Student: The target is a type II toxin-antitoxin system RelE/ParE family toxin from a Planctomycetota bacterium.

Target sequence: MSRVVLSEAARFDRREITAYTVERFGLAQARRLRDRFEATLNSLAESPLIGRTNEELDPPGRSFRYFVVMKSFIIVYEPTDAGIRVARLLHGARNLAAELDRDAGDED

Starting nanobody: QVQLVESGGGLVQAGGSLRLSCTASGRTFGILIWAWFRQAPGKEREFLATVIVINDYTYYMDSVKGRFTISRDKGKNTVYLQMDSLKPEDTAVYYCTALVVTRDFPYYWGQGTQVTVSS

Predicted complex (target, then binder):
Amino acid sequence: MSRVVLSEAARFDRREITAYTVERFGLAQARRLRDRFEATLNSLAESPLIGRTNEELDPPGRSFRYFVVMKSFIIVYEPTDAGIRVARLLHGARNLAAELDRDAGDED
Amino acid sequence: QVQLVESGGGLVQAGGSLRLSCTASGRTFGILIWAWFRQAPGKEREFLATVIVINDYTYYMDSVKGRFTISRDKGKNTVYLQMDSLKPEDTAVYYCTALVVTRDFPYYWGQGTQVTVSS
């Protein structure tokens, strides 16, 4: 089976990061970021325990691992038998208002 | 359910300093990302600064870089914004936000604290 599985939320996150990067920095930078994410996800699938754990962050019954890309992007994932399942791809520094507006509009 | 409460706002003369605090309370959830925003009357909400808990990475908008410092207290679920060299254009309601690690990874907002900088 696939060694990297993205949740629906992570697929959405990826589209949003790509759109943001194209708008702010152009297609060339967006392609570089995409390639960096793909390479990182494949590496995590090969070695699922590399990401940092933090038991105080995890919700009950789930254990996430966190891997930081380029200082400000966070891959949140869980190891699986075949590799990894990606829960979220988060951007910590830019356009937080846009991220919050989208999340608040959903269910909050 | 997480509640964020800002404090430390007030009236200060231009060139002065304030330290804002924001404390999270409620059910035990981890906070992955802290950020500060502000909003002046009639203006759009403005992102100011963020800190990522996993690696303590900080990022500042150019308008406040060098004057504002975000920091956090690991043991108290508290984030701070140290504001130095304040200007009248810094007058606004200041909000903290937090990304909470749950199934949905929601952002929570505080109620805000007023900062007024006089000439």

Tutor: Every structure and binding outcome here is computed by a model; none is measured.

Student: The first candidate swaps L32Y, T50W and L99I into the binder. What happens?

Tutor: L32 rests against target Y66 and I74, T50 hydrogen-bonds to the target's G92 backbone and touches A93, and L99 grazes target L90. Predicted binding is greatly reduced. The variant cannot be placed reliably, so contacts offer no explanation. The starting design remains the template, the best so far, on which new swaps are made.

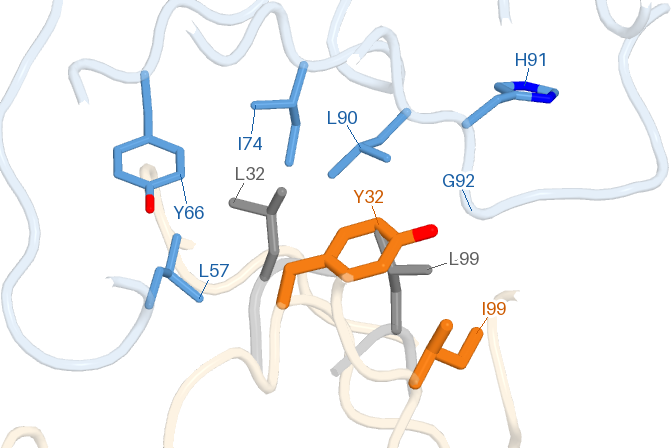
L32Y and L99I near target Y66, I74 and L90, with old side chains gray, new ones orange and target residues blue. Each close-up shows one of several predicted models, with close polar atoms joined by dashes; only those that persist from model to model count as bonds in the text.

Student: What about F29Y, F105Q and P106S?

Tutor: Binder F105 lies against target F64, V76 and R88, F29 brushes target E56, and P106 has no steady partner. The swaps reduce predicted binding. Y29 reaches target P60, but Q105 keeps only R88, and binder T50 and N55 lose hydrogen bonds. Removing a ring from a hydrophobic patch may be responsible, though this candidate does not isolate it.

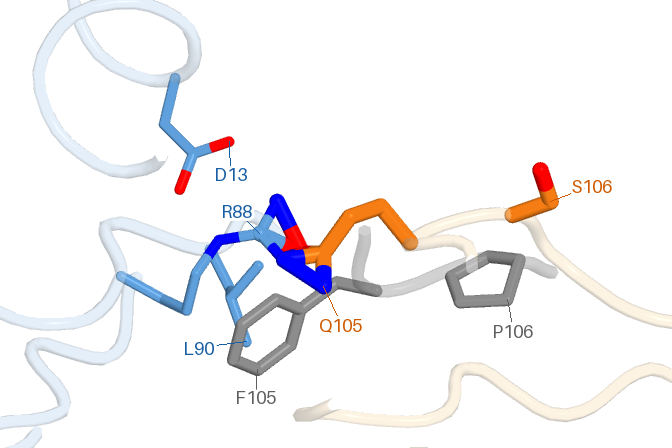
F105Q and P106S near target D13, R88 and L90, with the old binder laid onto the new pose.

Student: And F105V alone?

Tutor: This replaces the same CDR3 ring that meets target F64, V76 and R88. Predicted binding is reduced, and no dependable pose emerges. Valine is still hydrophobic, which suggests that the site also needs phenylalanine's reach or flat shape.

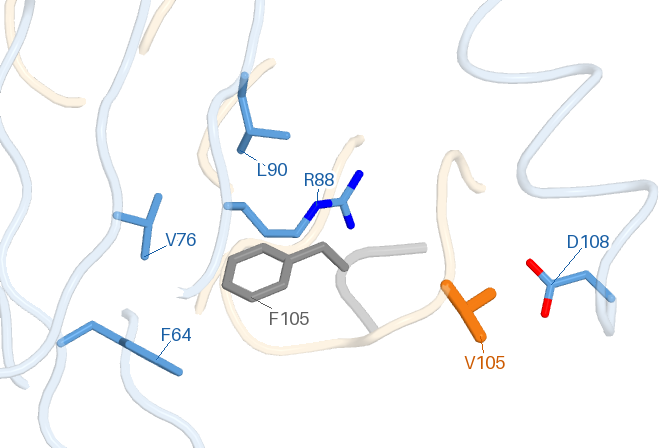
F105V laid onto the earlier design's pose, near target F64, V76 and R88.

Student: What does Y59E do?

Tutor: Binder Y59, in CDR2, leans on target A93. Predicted binding is improved, and this becomes the template. E59 forms a salt bridge with target R94, while binder T97 and Y107 gain contacts with target L96 and E99, respectively. Pairing a negative side chain with the nearby arginine probably helps.

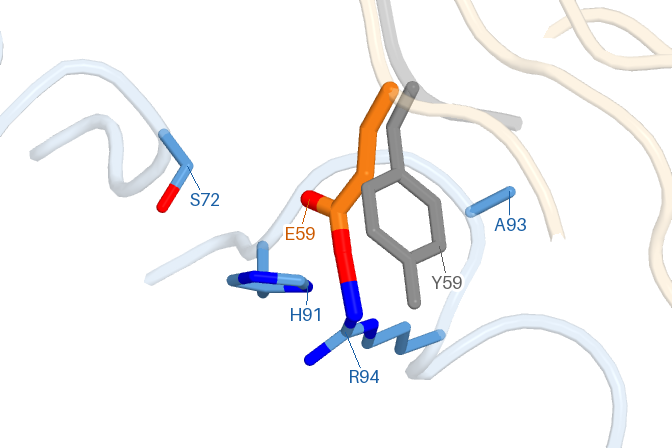
Y59E beside target H91, A93 and R94.

Student: How does L32Y fare on its own?

Tutor: The leucine, in CDR1, sits against target Y66 and I74. This single swap sharply reduces predicted binding and leaves no trustworthy pose. Tyrosine's larger ring and polar hydroxyl may not fit that hydrophobic surface, which could also account for the first candidate's result.

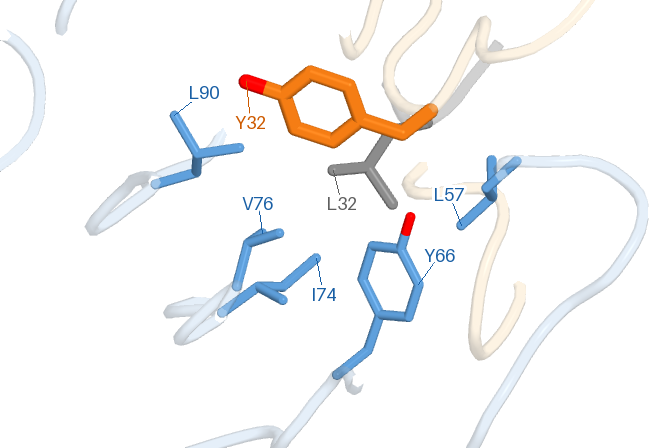
L32Y among target L57, Y66, I74, V76 and L90.

Student: Next is R103P.

Tutor: Binder R103, in CDR3, only skims target R62. Predicted binding is essentially unchanged, so the template keeps arginine. Proline lightly touches target R62 and F64, and the backbones of binder G30 and I54 gain hydrogen bonds, while I54 loses target I74. The side chain at 103 seems to contribute little.

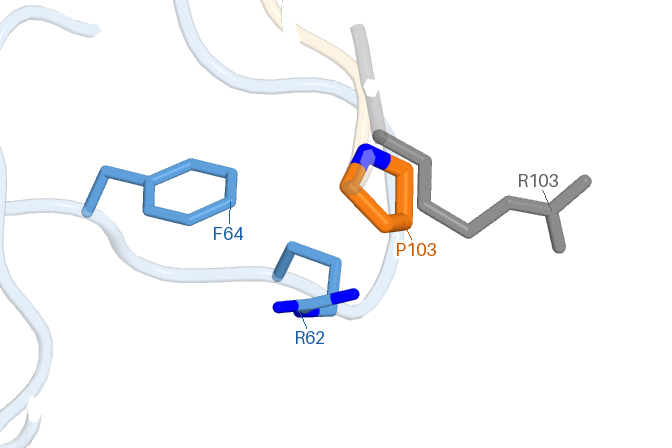
R103P next to target R62 and F64.

Student: What if F105Q is the only swap?

Tutor: In this template, F105 contacts target F64, V76 and R88, and its backbone hydrogen-bonds to R88. The result is reduced predicted binding. Glutamine retains just a glancing contact with R88, despite new contacts elsewhere, including binder F29 with target P59 and P60. A flexible polar amide is probably a poor substitute for a ring covering nonpolar surface.

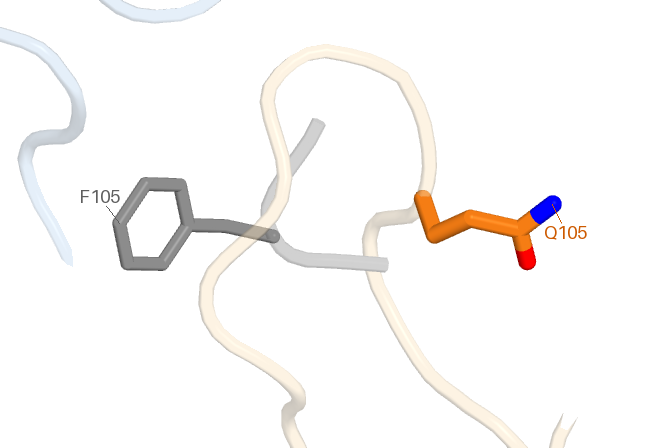
F105Q with the old binder laid onto the new pose and no target residue close enough to draw.

Student: And I52N?

Tutor: Binder I52, in CDR2, touches target S72, I74 and G92. This swap improves predicted binding and joins E59 in the template. Asparagine keeps only I74. Binder F37 gains target A97, but binder L32, T50 and Y107 each lose a contact. A polar residue may suit the neighboring serine and backbone, although the contacts do not really explain the gain.

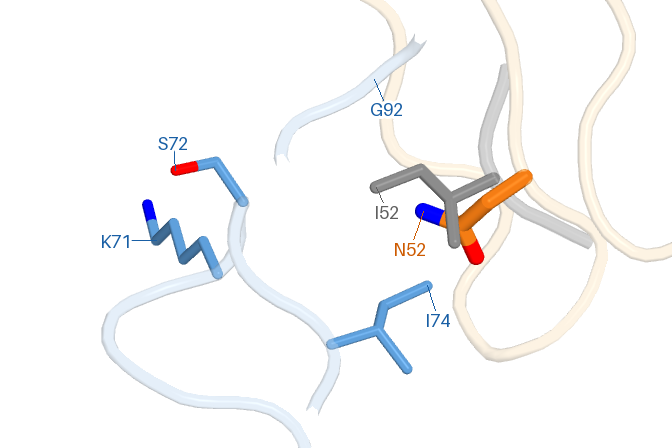
I52N near target K71, S72, I74 and G92.

Student: What comes of N52S, V101L and T102L together?

Tutor: N52 meets target I74, V101 sits against target L57 and F64, and T102 brushes target P59 and F64. Predicted binding is greatly reduced. S52 hardly reaches I74, L102 has no steady partner, and L101 spreads across target P59, F64, Y66 and V76. Binder F105 loses F64, and the salt bridge from binder E59 disappears. The larger leucine may crowd F105, but any of the swaps could contribute.

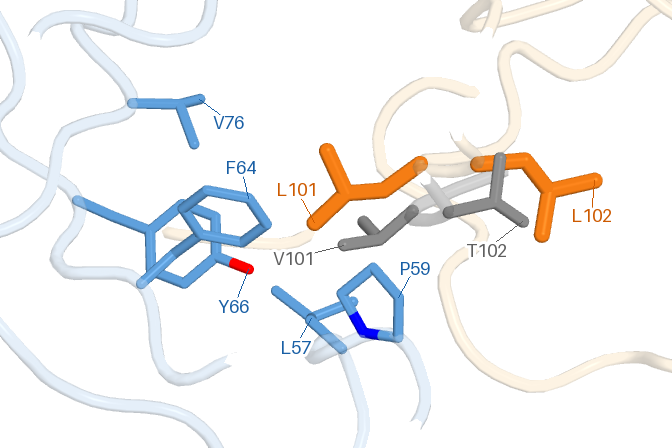
V101L and T102L near target L57, P59, F64, Y66 and V76.

Student: How about T50R, T102S and D104H?

Tutor: T50 contacts target G92, while T102 grazes target P59 and F64, and D104 grazes target R88. Together the swaps reduce predicted binding. R50 still meets G92, S102 hydrogen-bonds to target D108, and H104 touches target D106 and D108. Binder F37 loses target A93, and binder I54 loses target I74. The new partners lie at the target's possibly flexible C-terminal end, so they may be worth little.

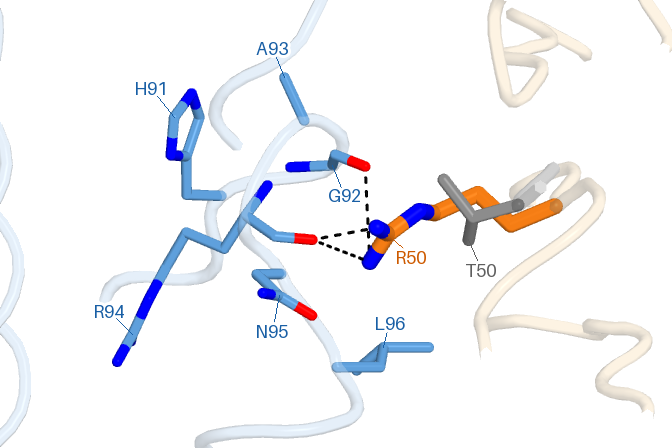
T50R beside the target stretch from H91 to L96.

Student: The next candidate has F29S, E59Y and R103K.

Tutor: F29 and R103 lightly touch target E56 and R62, respectively. E59 hydrogen-bonds to target H91 and forms the salt bridge with R94. Predicted binding is improved, and all three swaps enter the template. S29 hydrogen-bonds to the E56 backbone, and binder R27 gains hydrogen bonds to the backbone of target L57 and D58. Y59 lies against target H91 and A93, while K103 still skims R62. The new CDR1 bonds may outweigh the lost salt bridge, so this does not show that tyrosine itself beats glutamate.

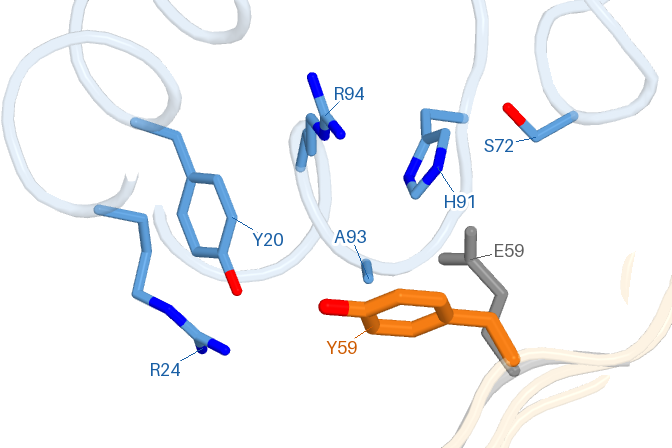
E59Y near target H91, A93 and R94.

Student: What do S29Q, F105Y and Y107R do?

Tutor: S29 holds the target's E56 backbone, F105 covers target F64, V76, A87 and R88, and Y107 rests on target L96. Here predicted binding is strongly reduced. R107 forms a salt bridge with target E99, but Q29 and binder R27 lack the CDR1 hydrogen bonds, and Y105 only grazes target R88, L90 and E99. Its hydroxyl may be unwelcome in the hydrophobic patch, though the effects cannot be separated.

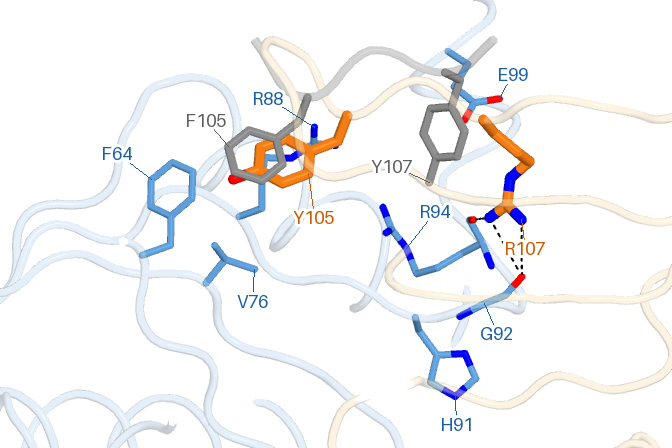
F105Y and Y107R with target F64, V76, R88 and E99.

Student: And Y107K by itself?

Tutor: This removes the CDR3 tyrosine lying on target L96. Predicted binding is reduced, even though lysine makes salt bridges with target E99 and D103. Binder R27 loses its hydrogen bond to target L57, and F105 loses its bond to target R88. Exposed charge pairs compete with water and probably fail to repay the lost packing.

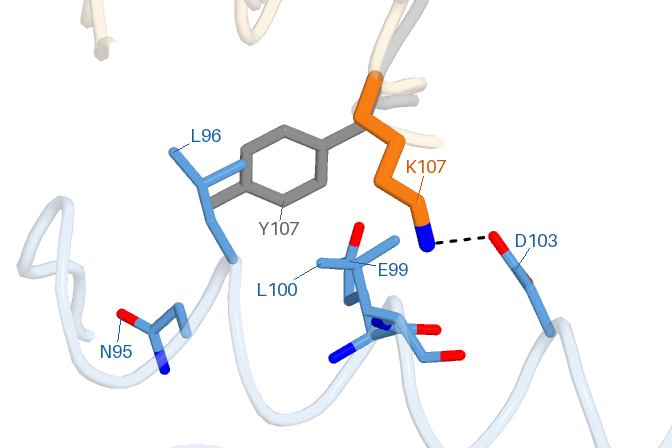
Y107K near target L96, E99 and D103.

Student: What about L32Y, I54V and F105W?

Tutor: L32 touches target Y66, I54 sits on target Y66, V68 and I74, and F105 occupies its patch around target F64 and V76. Predicted binding is greatly reduced, with no reliable placement. L32Y did similar harm alone in an earlier template, so little can be concluded about the valine or tryptophan.

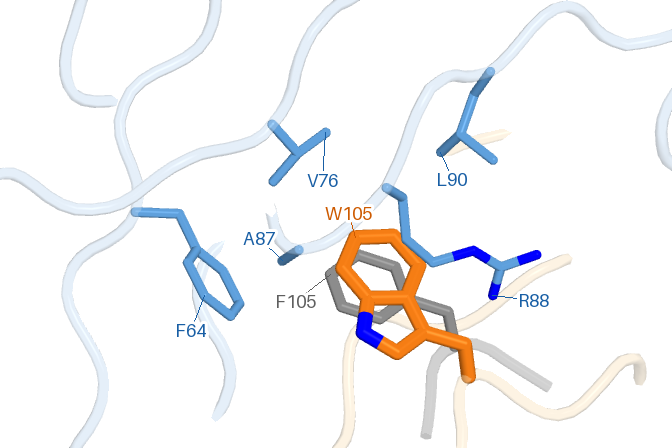
F105W among target F64, V76, A87, R88 and L90.

Student: Suppose CDR1 takes S29Y, I33Q and A35V.

Tutor: S29 bonds to the target's E56 backbone, I33 lies against target L90, and A35 just reaches target L96. This combination reduces predicted binding. Y29 moves to target P59 and P60, and V35 meets L96, but Q33 only brushes target L90, H91 and G92. The hydrogen bonds from binder positions 27 and 29 vanish. That loss, or weaker hydrophobic contact at 33, could explain it.

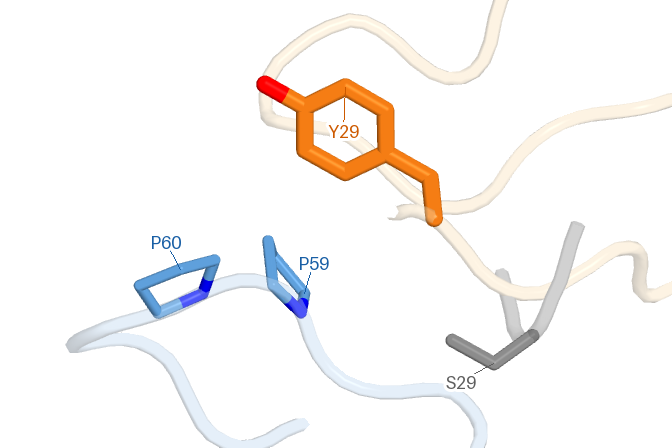
S29Y near target P59 and P60, with the old binder laid onto the new pose.

Student: What happens with G30W?

Tutor: Binder G30, in CDR1, makes faint contact with target E56 and L57. Predicted binding is sharply reduced. Tryptophan lies across target L57, P59 and P60 and hydrogen-bonds to the D58 backbone, yet binder R27 loses its bonds to that loop. The bulky ring may displace R27, or CDR1 may need glycine's flexibility.

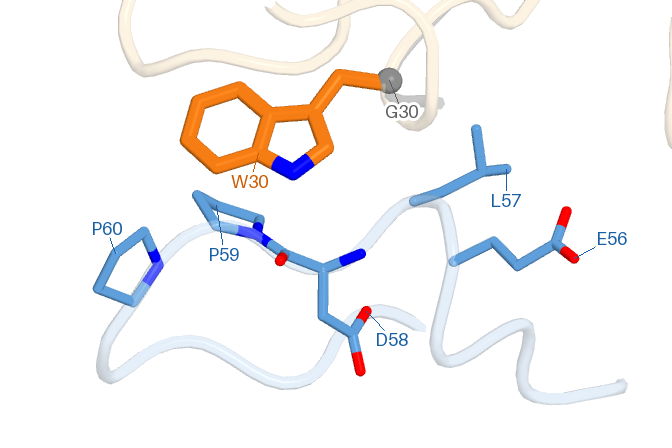
G30W beside the target stretch from E56 to P60.

Student: And L99A?

Tutor: Binder L99, in CDR3, rests against target L90. Shortening it reduces predicted binding. Alanine has no steady partner, and the pose shifts. Binder V101 trades target L57 for P59, F105 loses target F64, and R27 loses its bond to L57, despite some new contacts elsewhere. The leucine likely helps hold the surrounding interface in position.

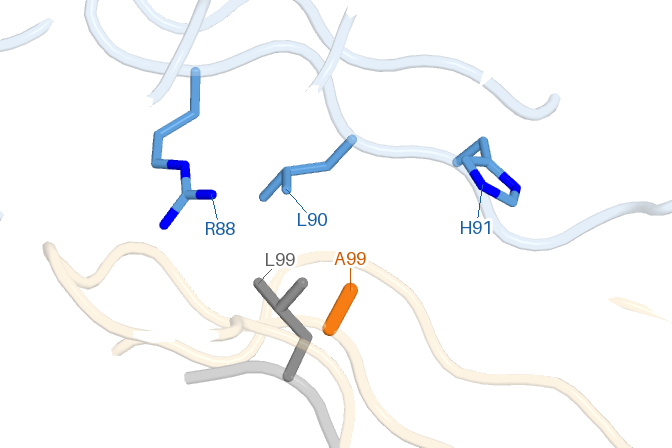
L99A near target R88, L90 and H91.

Student: How do R27Y, I31L and L32I fare?

Tutor: R27 bonds to the backbone of target L57 and D58 and touches P59, I31 grazes target L57, and L32 meets target Y66. Predicted binding is greatly reduced. Y27 only skims target P60, and L31 still grazes L57. I32 contacts target L57, Y66, I74 and L90, but binder F105 loses target F64, V76 and A87. Losing the arginine's bonds and unseating F105 are plausible causes, with no single swap isolated.

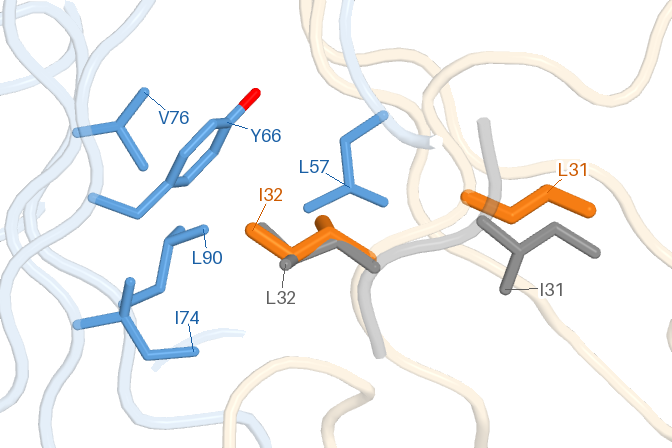
L32I and I31L among target L57, Y66, I74, V76 and L90.

Student: Which design is best overall?

Tutor: The template carrying F29S, I52N and R103K, with position 59 back at its original tyrosine. Its predicted binding is greatly improved over the start, and its modelled interface is moderately confident.

Best design: QVQLVESGGGLVQAGGSLRLSCTASGRTSGILIWAWFRQAPGKEREFLATVNVINDYTYYMDSVKGRFTISRDKGKNTVYLQMDSLKPEDTAVYYCTALVVTKDFPYYWGQGTQVTVSS

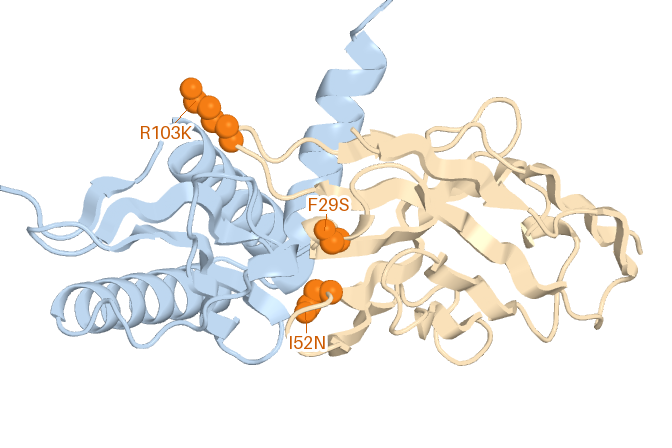
The whole final complex, with the target pale blue, the binder pale orange and side chains that differ from the start as orange spheres.

Student: So what does this target want from a binder?

Tutor: The predictions favor closely fitted hydrophobic side chains on the target's strands: binder F105 on target F64, V76, A87 and R88, binder L32 on target Y66, and binder L99 on target L90. Binder I33, I54 and V101 extend that surface, though none is swapped alone. Nearby, asparagine is preferred to isoleucine at binder position 52, and tyrosine to lysine at 107, against target L96.

They also favor hydrogen bonds from binder R27 and S29 to the target backbone from E56 to D58, with glycine kept at binder position 30. Binder position 59 accommodates tyrosine or glutamate, and 103 appears tolerant.

The swaps to avoid are tyrosine at 32, tryptophan at 30, alanine at 99, and smaller or more polar residues at 105. Extra contacts or salt bridges tend not to improve predicted binding when they come at the expense of the binder's R27 or F105.